Student: The target is late endosomal/lysosomal adaptor and MAPK and MTOR activator 5 from Neocallimastigaceae, with this sequence: MENQFENTIQKYSSMEDVKGILVTDNNGLCLGCKGTINSNKAAYVSSLVNRAQSISLDNSKPTISIETDNTNFLISSENEIMVALAKQKMNN

The starting design is a 90-residue minibinder: NQFLRLLKIFYNQGSPEQQKLVKKAYRFYKKLRKKGINIKSIEIPLPKKYTSKHFKNLYETGMLIYSFFFGPEELEEEEEEDEEDLLFFN

In silico complex, binder last:
Amino acid sequence: MENQFENTIQKYSSMEDVKGILVTDNNGLCLGCKGTINSNKAAYVSSLVNRAQSISLDNSKPTISIETDNTNFLISSENEIMVALAKQKMNN
Amino acid sequence: NQFLRLLKIFYNQGSPEQQKLVKKAYRFYKKLRKKGINIKSIEIPLPKKYTSKHFKNLYETGMLIYSFFFGPEELEEEEEEDEEDLLFFN
Repeated sequence: MENQFENTIQKYSSMEDVKGILVTDNNGLCLGCKGTINSNKAAYVSSLVNRAQSISLDNSKPTISIETDNTNFLISSENEIMVALAKQKMNN
Repeated sequence: NQFLRLLKIFYNQGSPEQQKLVKKAYRFYKKLRKKGINIKSIEIPLPKKYTSKHFKNLYETGMLIYSFFFGPEELEEEEEEDEEDLLFFN
């Protein structure tokens, strides 16, 4: 479990378009954060995933996507952890 | 914007008390814009069935999205239905 969450942070931290990451457990405990997402957001991330699960009523992994002018926020559950990403939008 | 679509759907199906919850979710969304977060879209899973428990879940989703950006904040108790609320829900 600990190696798995460290691998997740390392994987996303190396990506150029990711400017922030936060990883939590199911209870809202921050397991790690970097960049533009502060660790004090952990409880909100876990709660959003839980609310998305309640709304969907299927057994699929919930994903919440919030698009702003310059940033896409992706909040999802993976492997018993919850991840929030802030991704810089591409300029085309 | 799936979040806003769900707000409209549930508003039209709700009792006055349930409609109040949906309006609060919309007020959090409006506060995001007023504080400078220009939301292009919020995509959340769509429910297969529309049940009464979803009114509270939608309110909480709106509050949590706001809190993700700005931290916890309680809505003001003075509620004025403005023209934007009427146009959005009607």

Where do they meet?

Tutor: The target offers a helical face, including Tyr44, Leu48, Arg51 and Ile55, beside a strand running through Ser65, Ile66 and Glu67. The binder lays its third helix against that face and pairs its first strand with the target's strand. All structures and binding effects here are computed predictions, plausible but unmeasured. Each round makes replacements in the parent sequence, the best binder so far, and is compared with it.

Student: What comes of changing the binder's Ser67 to Ala, in the third helix?

Tutor: The modelled interface is essentially unchanged, so the parent sequence stays. Both side chains rest against the target's Tyr44, which suggests that the serine hydroxyl adds little there.

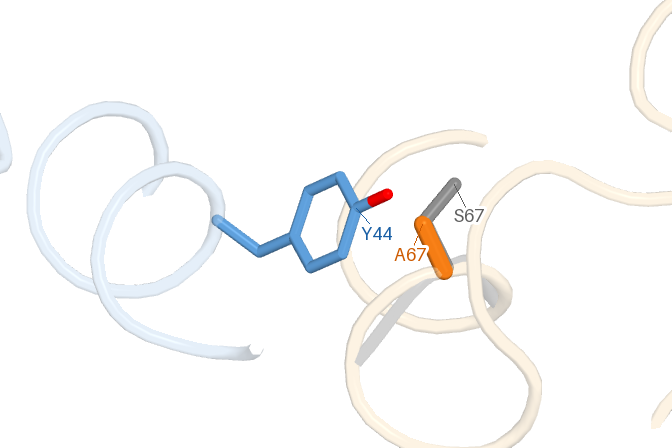
Ser67 to Ala beside the target's Tyr44, with the old side chain gray, the new one orange and target residues blue. Throughout, dashed lines are the polar contacts of just the one model drawn; only those that persist from model to model count as bonds in the text.

Student: And Ser41 to Ile, in the binder's first strand?

Tutor: The modelled interface deteriorates, and Ser41 stays. The serine hydrogen-bonds to the target's Glu67, including backbone to backbone. Isoleucine loses that bonding and only grazes the target's Thr63 and Ser65. Although the binder's Lys40 gains a salt bridge to that glutamate, a bulky, branched side chain seems to fit this strand pairing poorly.

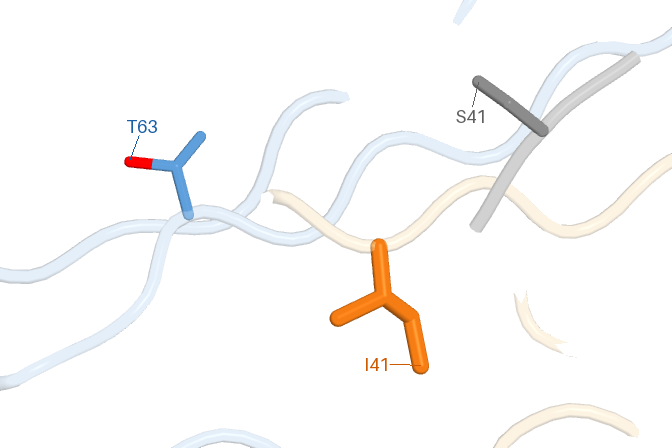
Ser41 to Ile near the target's Thr63, with the old binder overlaid on the new pose.

Student: What about Phe68 to Trp, in the third helix?

Tutor: It leaves the modelled interface about level, and Phe68 is retained. Phenylalanine nestles among the target's Ile37, Lys41, Val45 and Phe73, with a backbone hydrogen bond to that lysine. Tryptophan keeps all this and also reaches the target's Tyr44 and Ile75. The pocket apparently accepts a larger aromatic ring without rewarding it.

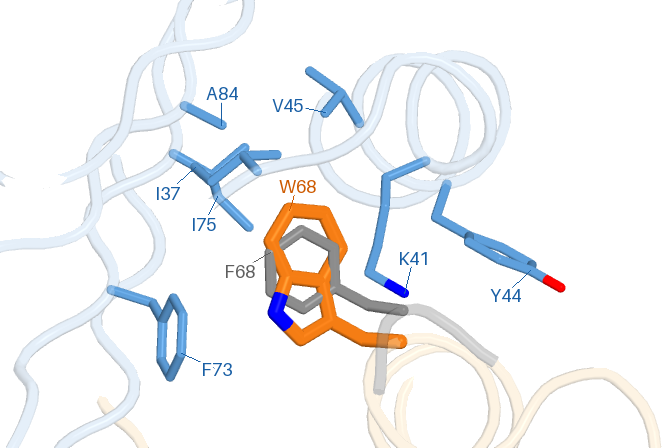
Phe68 to Trp among the target's Ile37, Lys41, Tyr44, Val45, Phe73 and Ile75.

Student: Suppose Ser41 to Ala comes with Ser67 to Gly.

Tutor: The modelled interface improves, and this becomes the parent sequence. The binder's residue 41 now pairs its backbone with the target's Ser65 instead of Glu67, so the strands align in a different register. The binder's Gly67 merely brushes the target's Lys41 and Tyr44. The new register may be the benefit, but neither replacement appears alone, so the credit is shared.

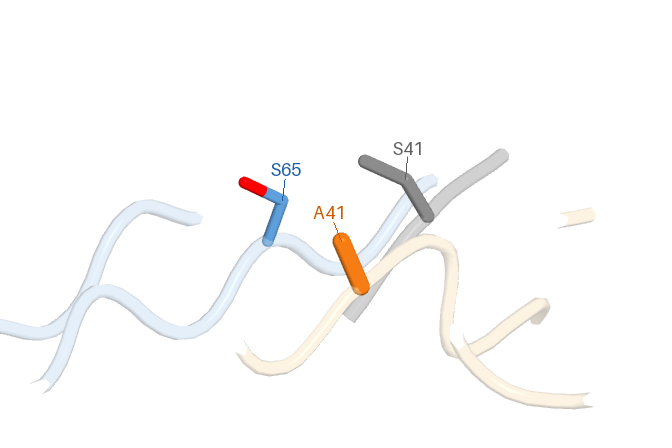
Ser41 to Ala at the target's Ser65, with the old binder superimposed on the new pose.

Student: How do Leu58 to Thr and Thr61 to Tyr fare, both in the third helix?

Tutor: Together they make the modelled interface deteriorate, and both are dropped. Leucine lies against the target's Ile55, which the smaller, more polar threonine hardly reaches. Tyrosine turns a glancing contact into packing with the target's Leu48 and Ile64, but the binder's Ile42 loses its hold on Ile64. Lost hydrophobic cover or crowding by the ring could be responsible.

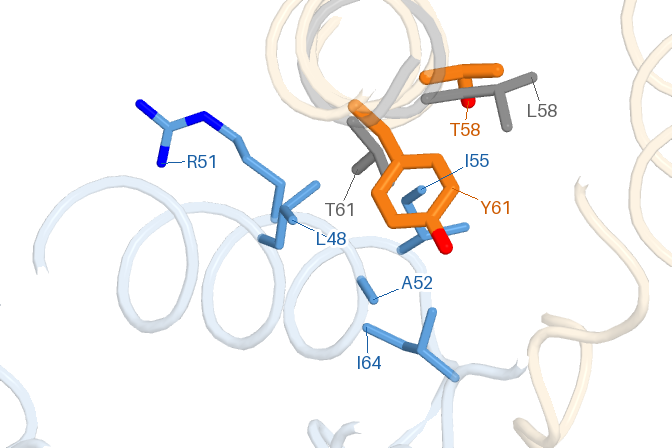
Thr61 to Tyr and Leu58 to Thr with the target's Leu48, Arg51, Ala52, Ile55 and Ile64.

Student: What happens with Ala41 to Val and Phe68 to Asp?

Tutor: The modelled interface deteriorates severely, and neither is kept. No reliable bound arrangement emerges, so there are no new contacts to read. Aspartate would put a charge where phenylalanine meets the target's Tyr44, Val45 and Phe73, and burying charge is costly. Valine might also disturb the pairing with the target's Ser65.

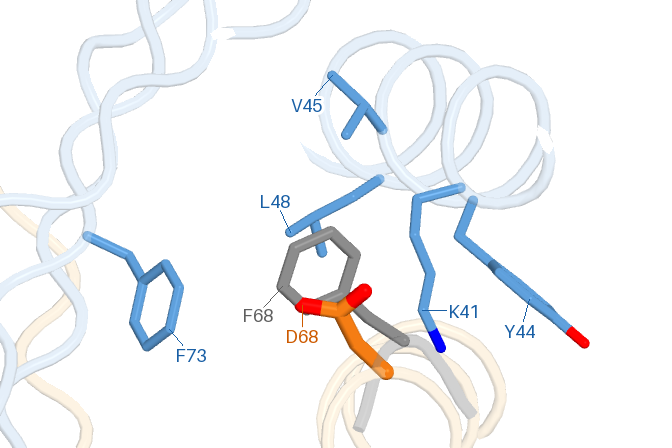
Phe68 to Asp with the target's Lys41, Tyr44, Val45, Leu48 and Phe73.

Student: And Leu86 to Asp, in the binder's fourth helix?

Tutor: Here the modelled interface deteriorates, so leucine stays. Neither residue makes a lasting contact with the target, though the binder's Ile65 loses its packing with the target's Ile66. The local contacts offer no explanation; an effect through the binder's own fold is possible.

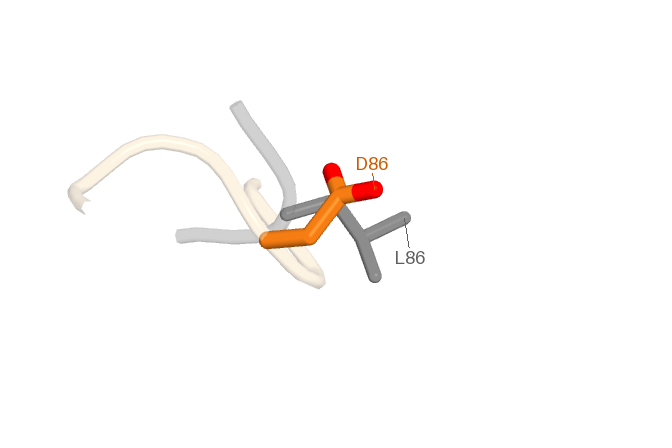
Leu86 to Asp, with no target residue near enough to draw.

Student: What does Phe10 to Val do, in the first helix?

Tutor: The modelled interface deteriorates, and the parent sequence keeps Phe10. Its ring reaches the target's Ile55, whereas valine makes no stable contact and is probably too short. The binder's Asn57 also loses a hydrogen bond to the target's Ser54, and its Leu64 loses contact with the target's Tyr44.

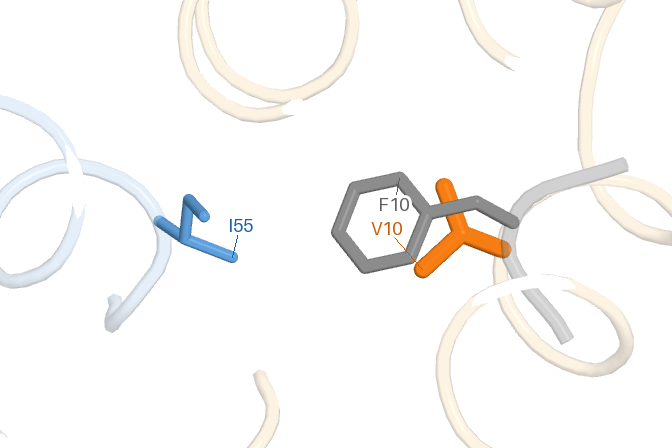
Phe10 to Val by the target's Ile55.

Student: How about Ile44 to Leu, in the loop after the first strand, with Ile65 to Trp in the third helix?

Tutor: The modelled interface deteriorates sharply, and the pair is discarded. The binder's Ile44 contacts the target's Ile55, Ser56 and Pro62; leucine meets Ala52 instead. Tryptophan keeps Ile65's contacts with the target's Leu48 and Ile66 and adds Ile64, but the binder's Lys40 and Ala41 lose their backbone bonds to the target's Ser65. Both replacements are hydrophobic, so shape is the likelier problem.

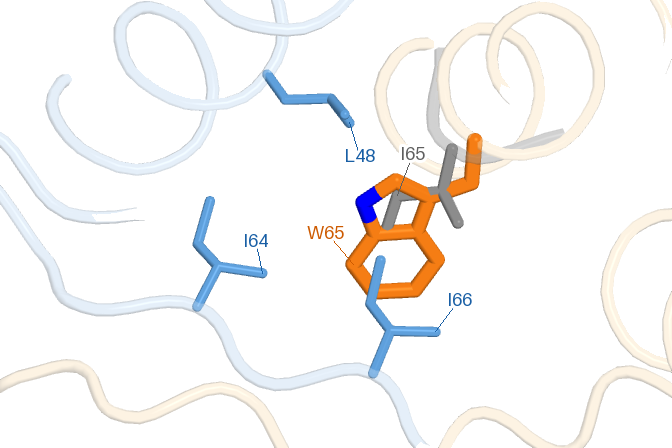
Ile65 to Trp against the target's Leu48, Ile64 and Ile66.

Student: What follows from Gly36 to Tyr and Ile44 to Val, both in loops, plus His54 to Tyr in the third helix?

Tutor: The modelled interface deteriorates, and none carries forward. The binder's Tyr36 finds no consistent partner, its Val44 trades isoleucine's contacts for the target's Ile64, and its Tyr54 meets the target's Ile55 as histidine does. The binder repositions, with its Lys40 pairing with the target's Glu67, as in the starting register. No single replacement can be blamed.

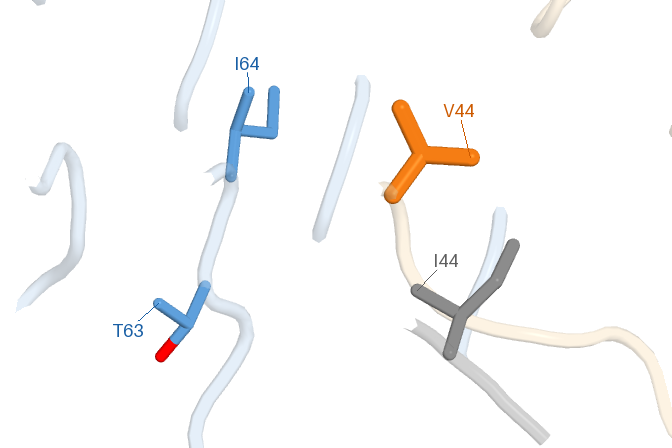
Ile44 to Val near the target's Thr63 and Ile64, with the old binder laid over the new pose.

Student: Take Tyr50 to Phe, in a loop, with Asn57 to Glu and Gly67 to Leu in the third helix.

Tutor: With these the modelled interface improves, and all three enter the parent sequence. The binder's Leu67 settles against the target's Tyr44, offering a hydrophobic surface that glycine lacks. Its Glu57 keeps asparagine's contacts with the target's Arg51 and Ile55 and the hydrogen bond to Ser54, while placing negative charge near the arginine. Its Phe50 skims the target's Ile55, where tyrosine has no regular contact. This round cannot separate their contributions.

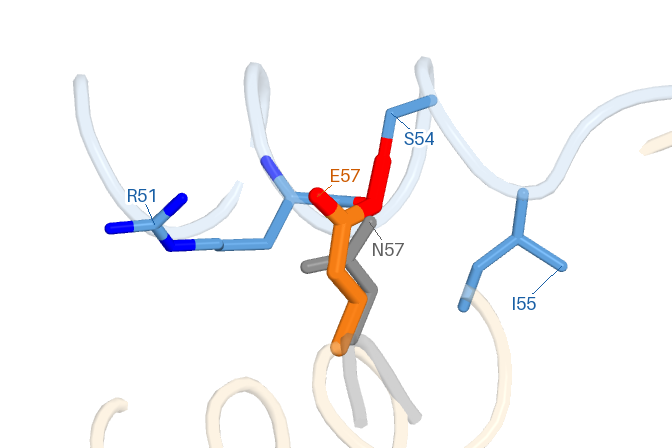
Asn57 to Glu with the target's Arg51, Ser54 and Ile55.

Student: What about Thr61 to Ile?

Tutor: The modelled interface improves, giving a new parent sequence. Threonine only grazes the target's Leu48, Arg51 and Ala52, while isoleucine fits against them. It keeps threonine's branching but exchanges the hydroxyl for a longer hydrocarbon arm, which probably fills this largely nonpolar patch better. The binder's His54 also gains a hydrogen bond to the backbone of the target's Ser54.

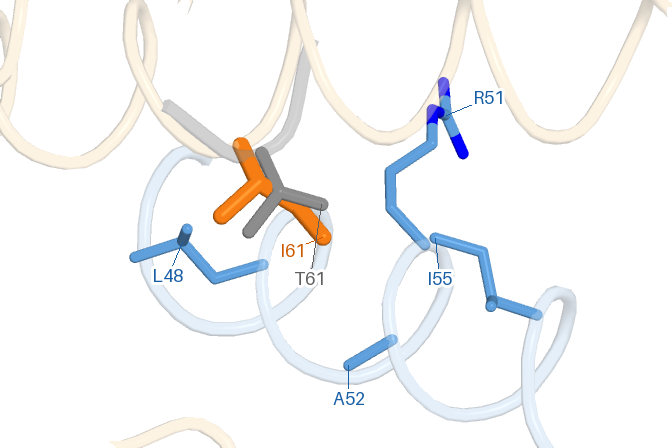
Thr61 to Ile among the target's Leu48, Arg51, Ala52 and Ile55.

Student: And Glu57 to Trp with Leu64 to Met, both in the third helix?

Tutor: A large deterioration of the modelled interface follows, so neither stays. Tryptophan bonds to the backbone of the target's Arg51, but gives up glutamate's charge and its hydrogen bond to the target's Ser54. Methionine keeps leucine's contacts with the target's Ser47 and Leu48 but loses Tyr44. The strand slips toward its starting register, and either replacement could be the cause.

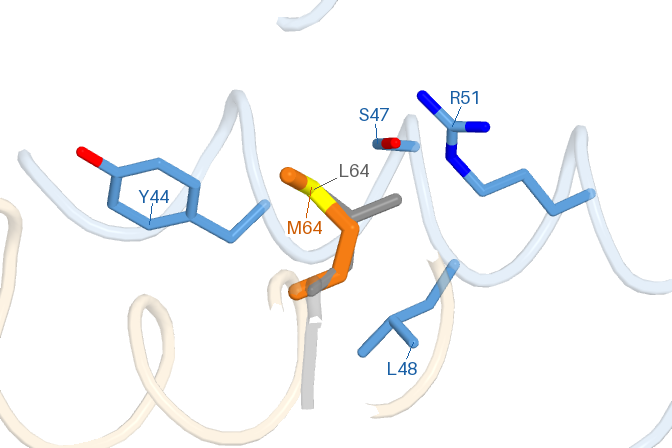
Leu64 to Met beside the target's Tyr44, Ser47, Leu48 and Arg51.

Student: What is the effect of Leu67 to Ala, Phe68 to Ala and, in the following loop, Gly71 to Asp?

Tutor: The modelled interface deteriorates greatly, and the parent sequence stands. The binder's Ala67 still meets the target's Tyr44, but its Ala68 scarcely reaches the pocket that phenylalanine fills. Its Asp71 loses glycine's faint contact with that tyrosine, and the binder shifts. The emptied pocket is a likely contributor, though nothing isolates it.

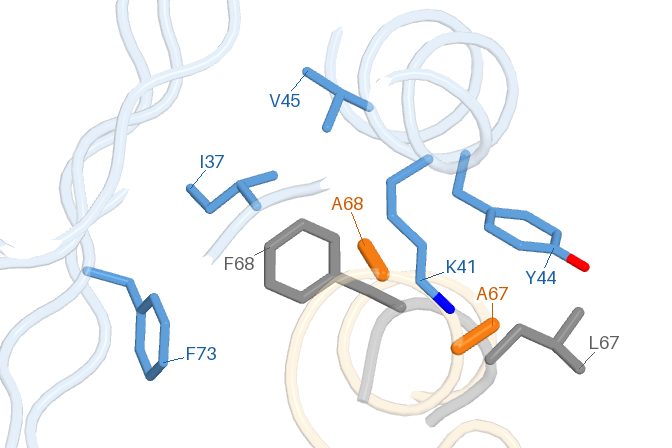
Phe68 to Ala and Leu67 to Ala with the target's Ile37, Lys41, Tyr44, Val45 and Phe73.

Student: What if Phe50 to Tyr is made alone?

Tutor: The modelled interface deteriorates steeply, so Phe50 stays. Its light contact with the target's Ile55 disappears, the binder's Phe10 loses that same partner, and the strand returns toward its starting register. Phenylalanine therefore matters in this parent sequence, although so faint a contact cannot explain the size of the effect. Perhaps the added hydroxyl unsettles the binder's loop.

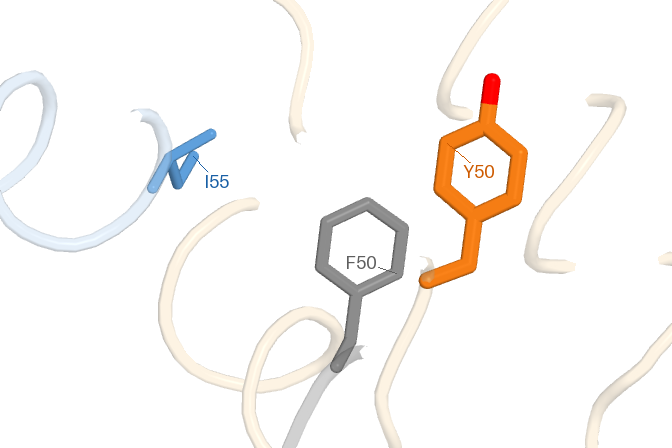
Phe50 to Tyr near the target's Ile55.

Student: And His54 to Leu?

Tutor: The modelled interface deteriorates, and histidine is kept. Leucine still lies against the target's Ile55, but its side chain cannot hydrogen-bond to the backbone of the target's Ser54. The binder again moves toward the starting register, so histidine's polar contact may help hold it in place.

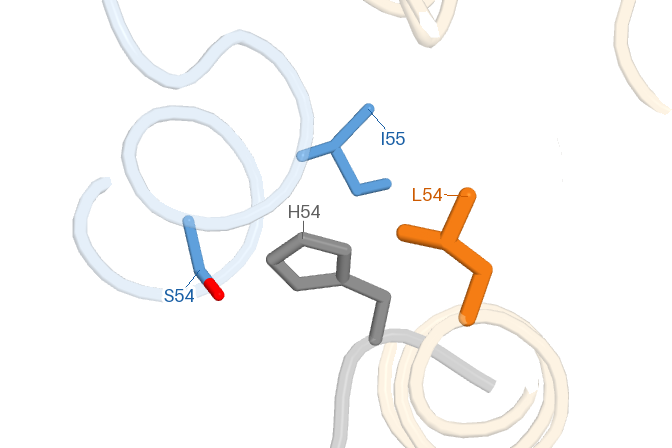
His54 to Leu at the target's Ser54 and Ile55.

Student: What does Asn38 to Lys do, in the first strand?

Tutor: The modelled interface holds roughly steady, and Asn38 remains. Both residues pair with the target's Glu67 through the backbone, which probably explains why the side chain matters little.

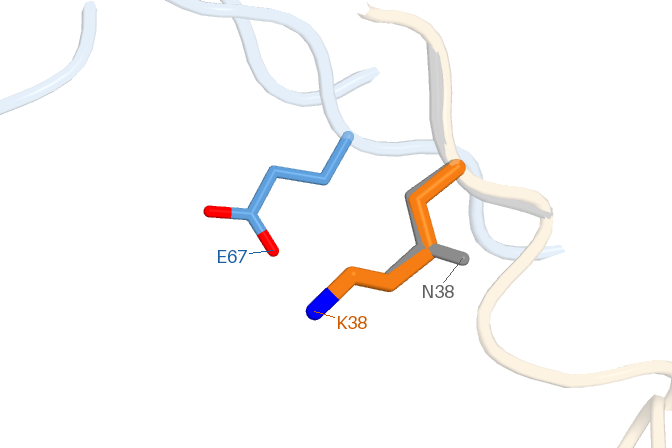
Asn38 to Lys beside the target's Glu67.

Student: Which design is best overall?

Tutor: The parent sequence formed by Thr61 to Ile, which also carries Ala41, Phe50, Glu57 and Leu67. Its modelled interface improves greatly on the starting design and is predicted with confidence. Its sequence is: NQFLRLLKIFYNQGSPEQQKLVKKAYRFYKKLRKKGINIKAIEIPLPKKFTSKHFKELYEIGMLIYLFFFGPEELEEEEEEDEEDLLFFN

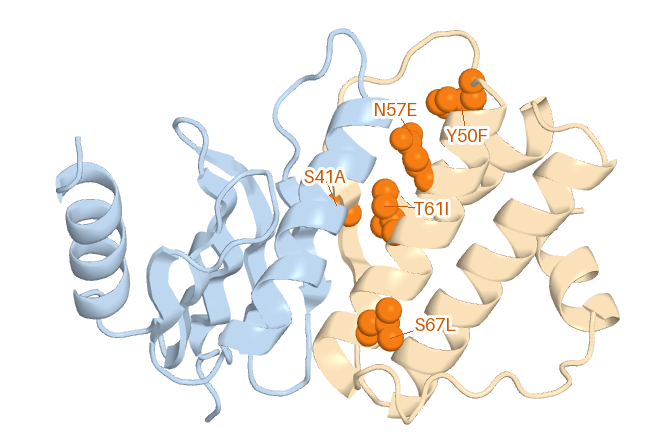
The whole final complex, with the target pale blue, the binder pale orange and side chains that differ from the start as orange spheres.

Student: So what does this target want from a binder?

Tutor: The predictions favor a closely fitted hydrophobic helix: an aromatic ring at binder position 68 for the pocket around the target's Val45 and Phe73, and isoleucine at 61, flanked by Leu64 and Ile65, over the target's Leu48. Binder position 67 is more tolerant, with leucine retained against the target's Tyr44.

Around the target's Ile55, they favor the binder's Phe10, Ile44 and Phe50. Polar partners lie alongside: the binder's His54 and Glu57 bond to the target's Ser54, and its Glu60 forms a salt bridge with the target's Arg51. They also favor backbone pairing with the target's Thr63, Ser65 and Glu67, with a small residue at binder position 41.

On the binder, they argue against shrinking Phe10, adding a hydroxyl at 50, putting leucine at 54 or placing aspartate at the distant position 86. Branched residues at 41, small or charged ones at 68, and large rings at 57, 61 or 65 also look risky, though that evidence comes mostly from combined replacements.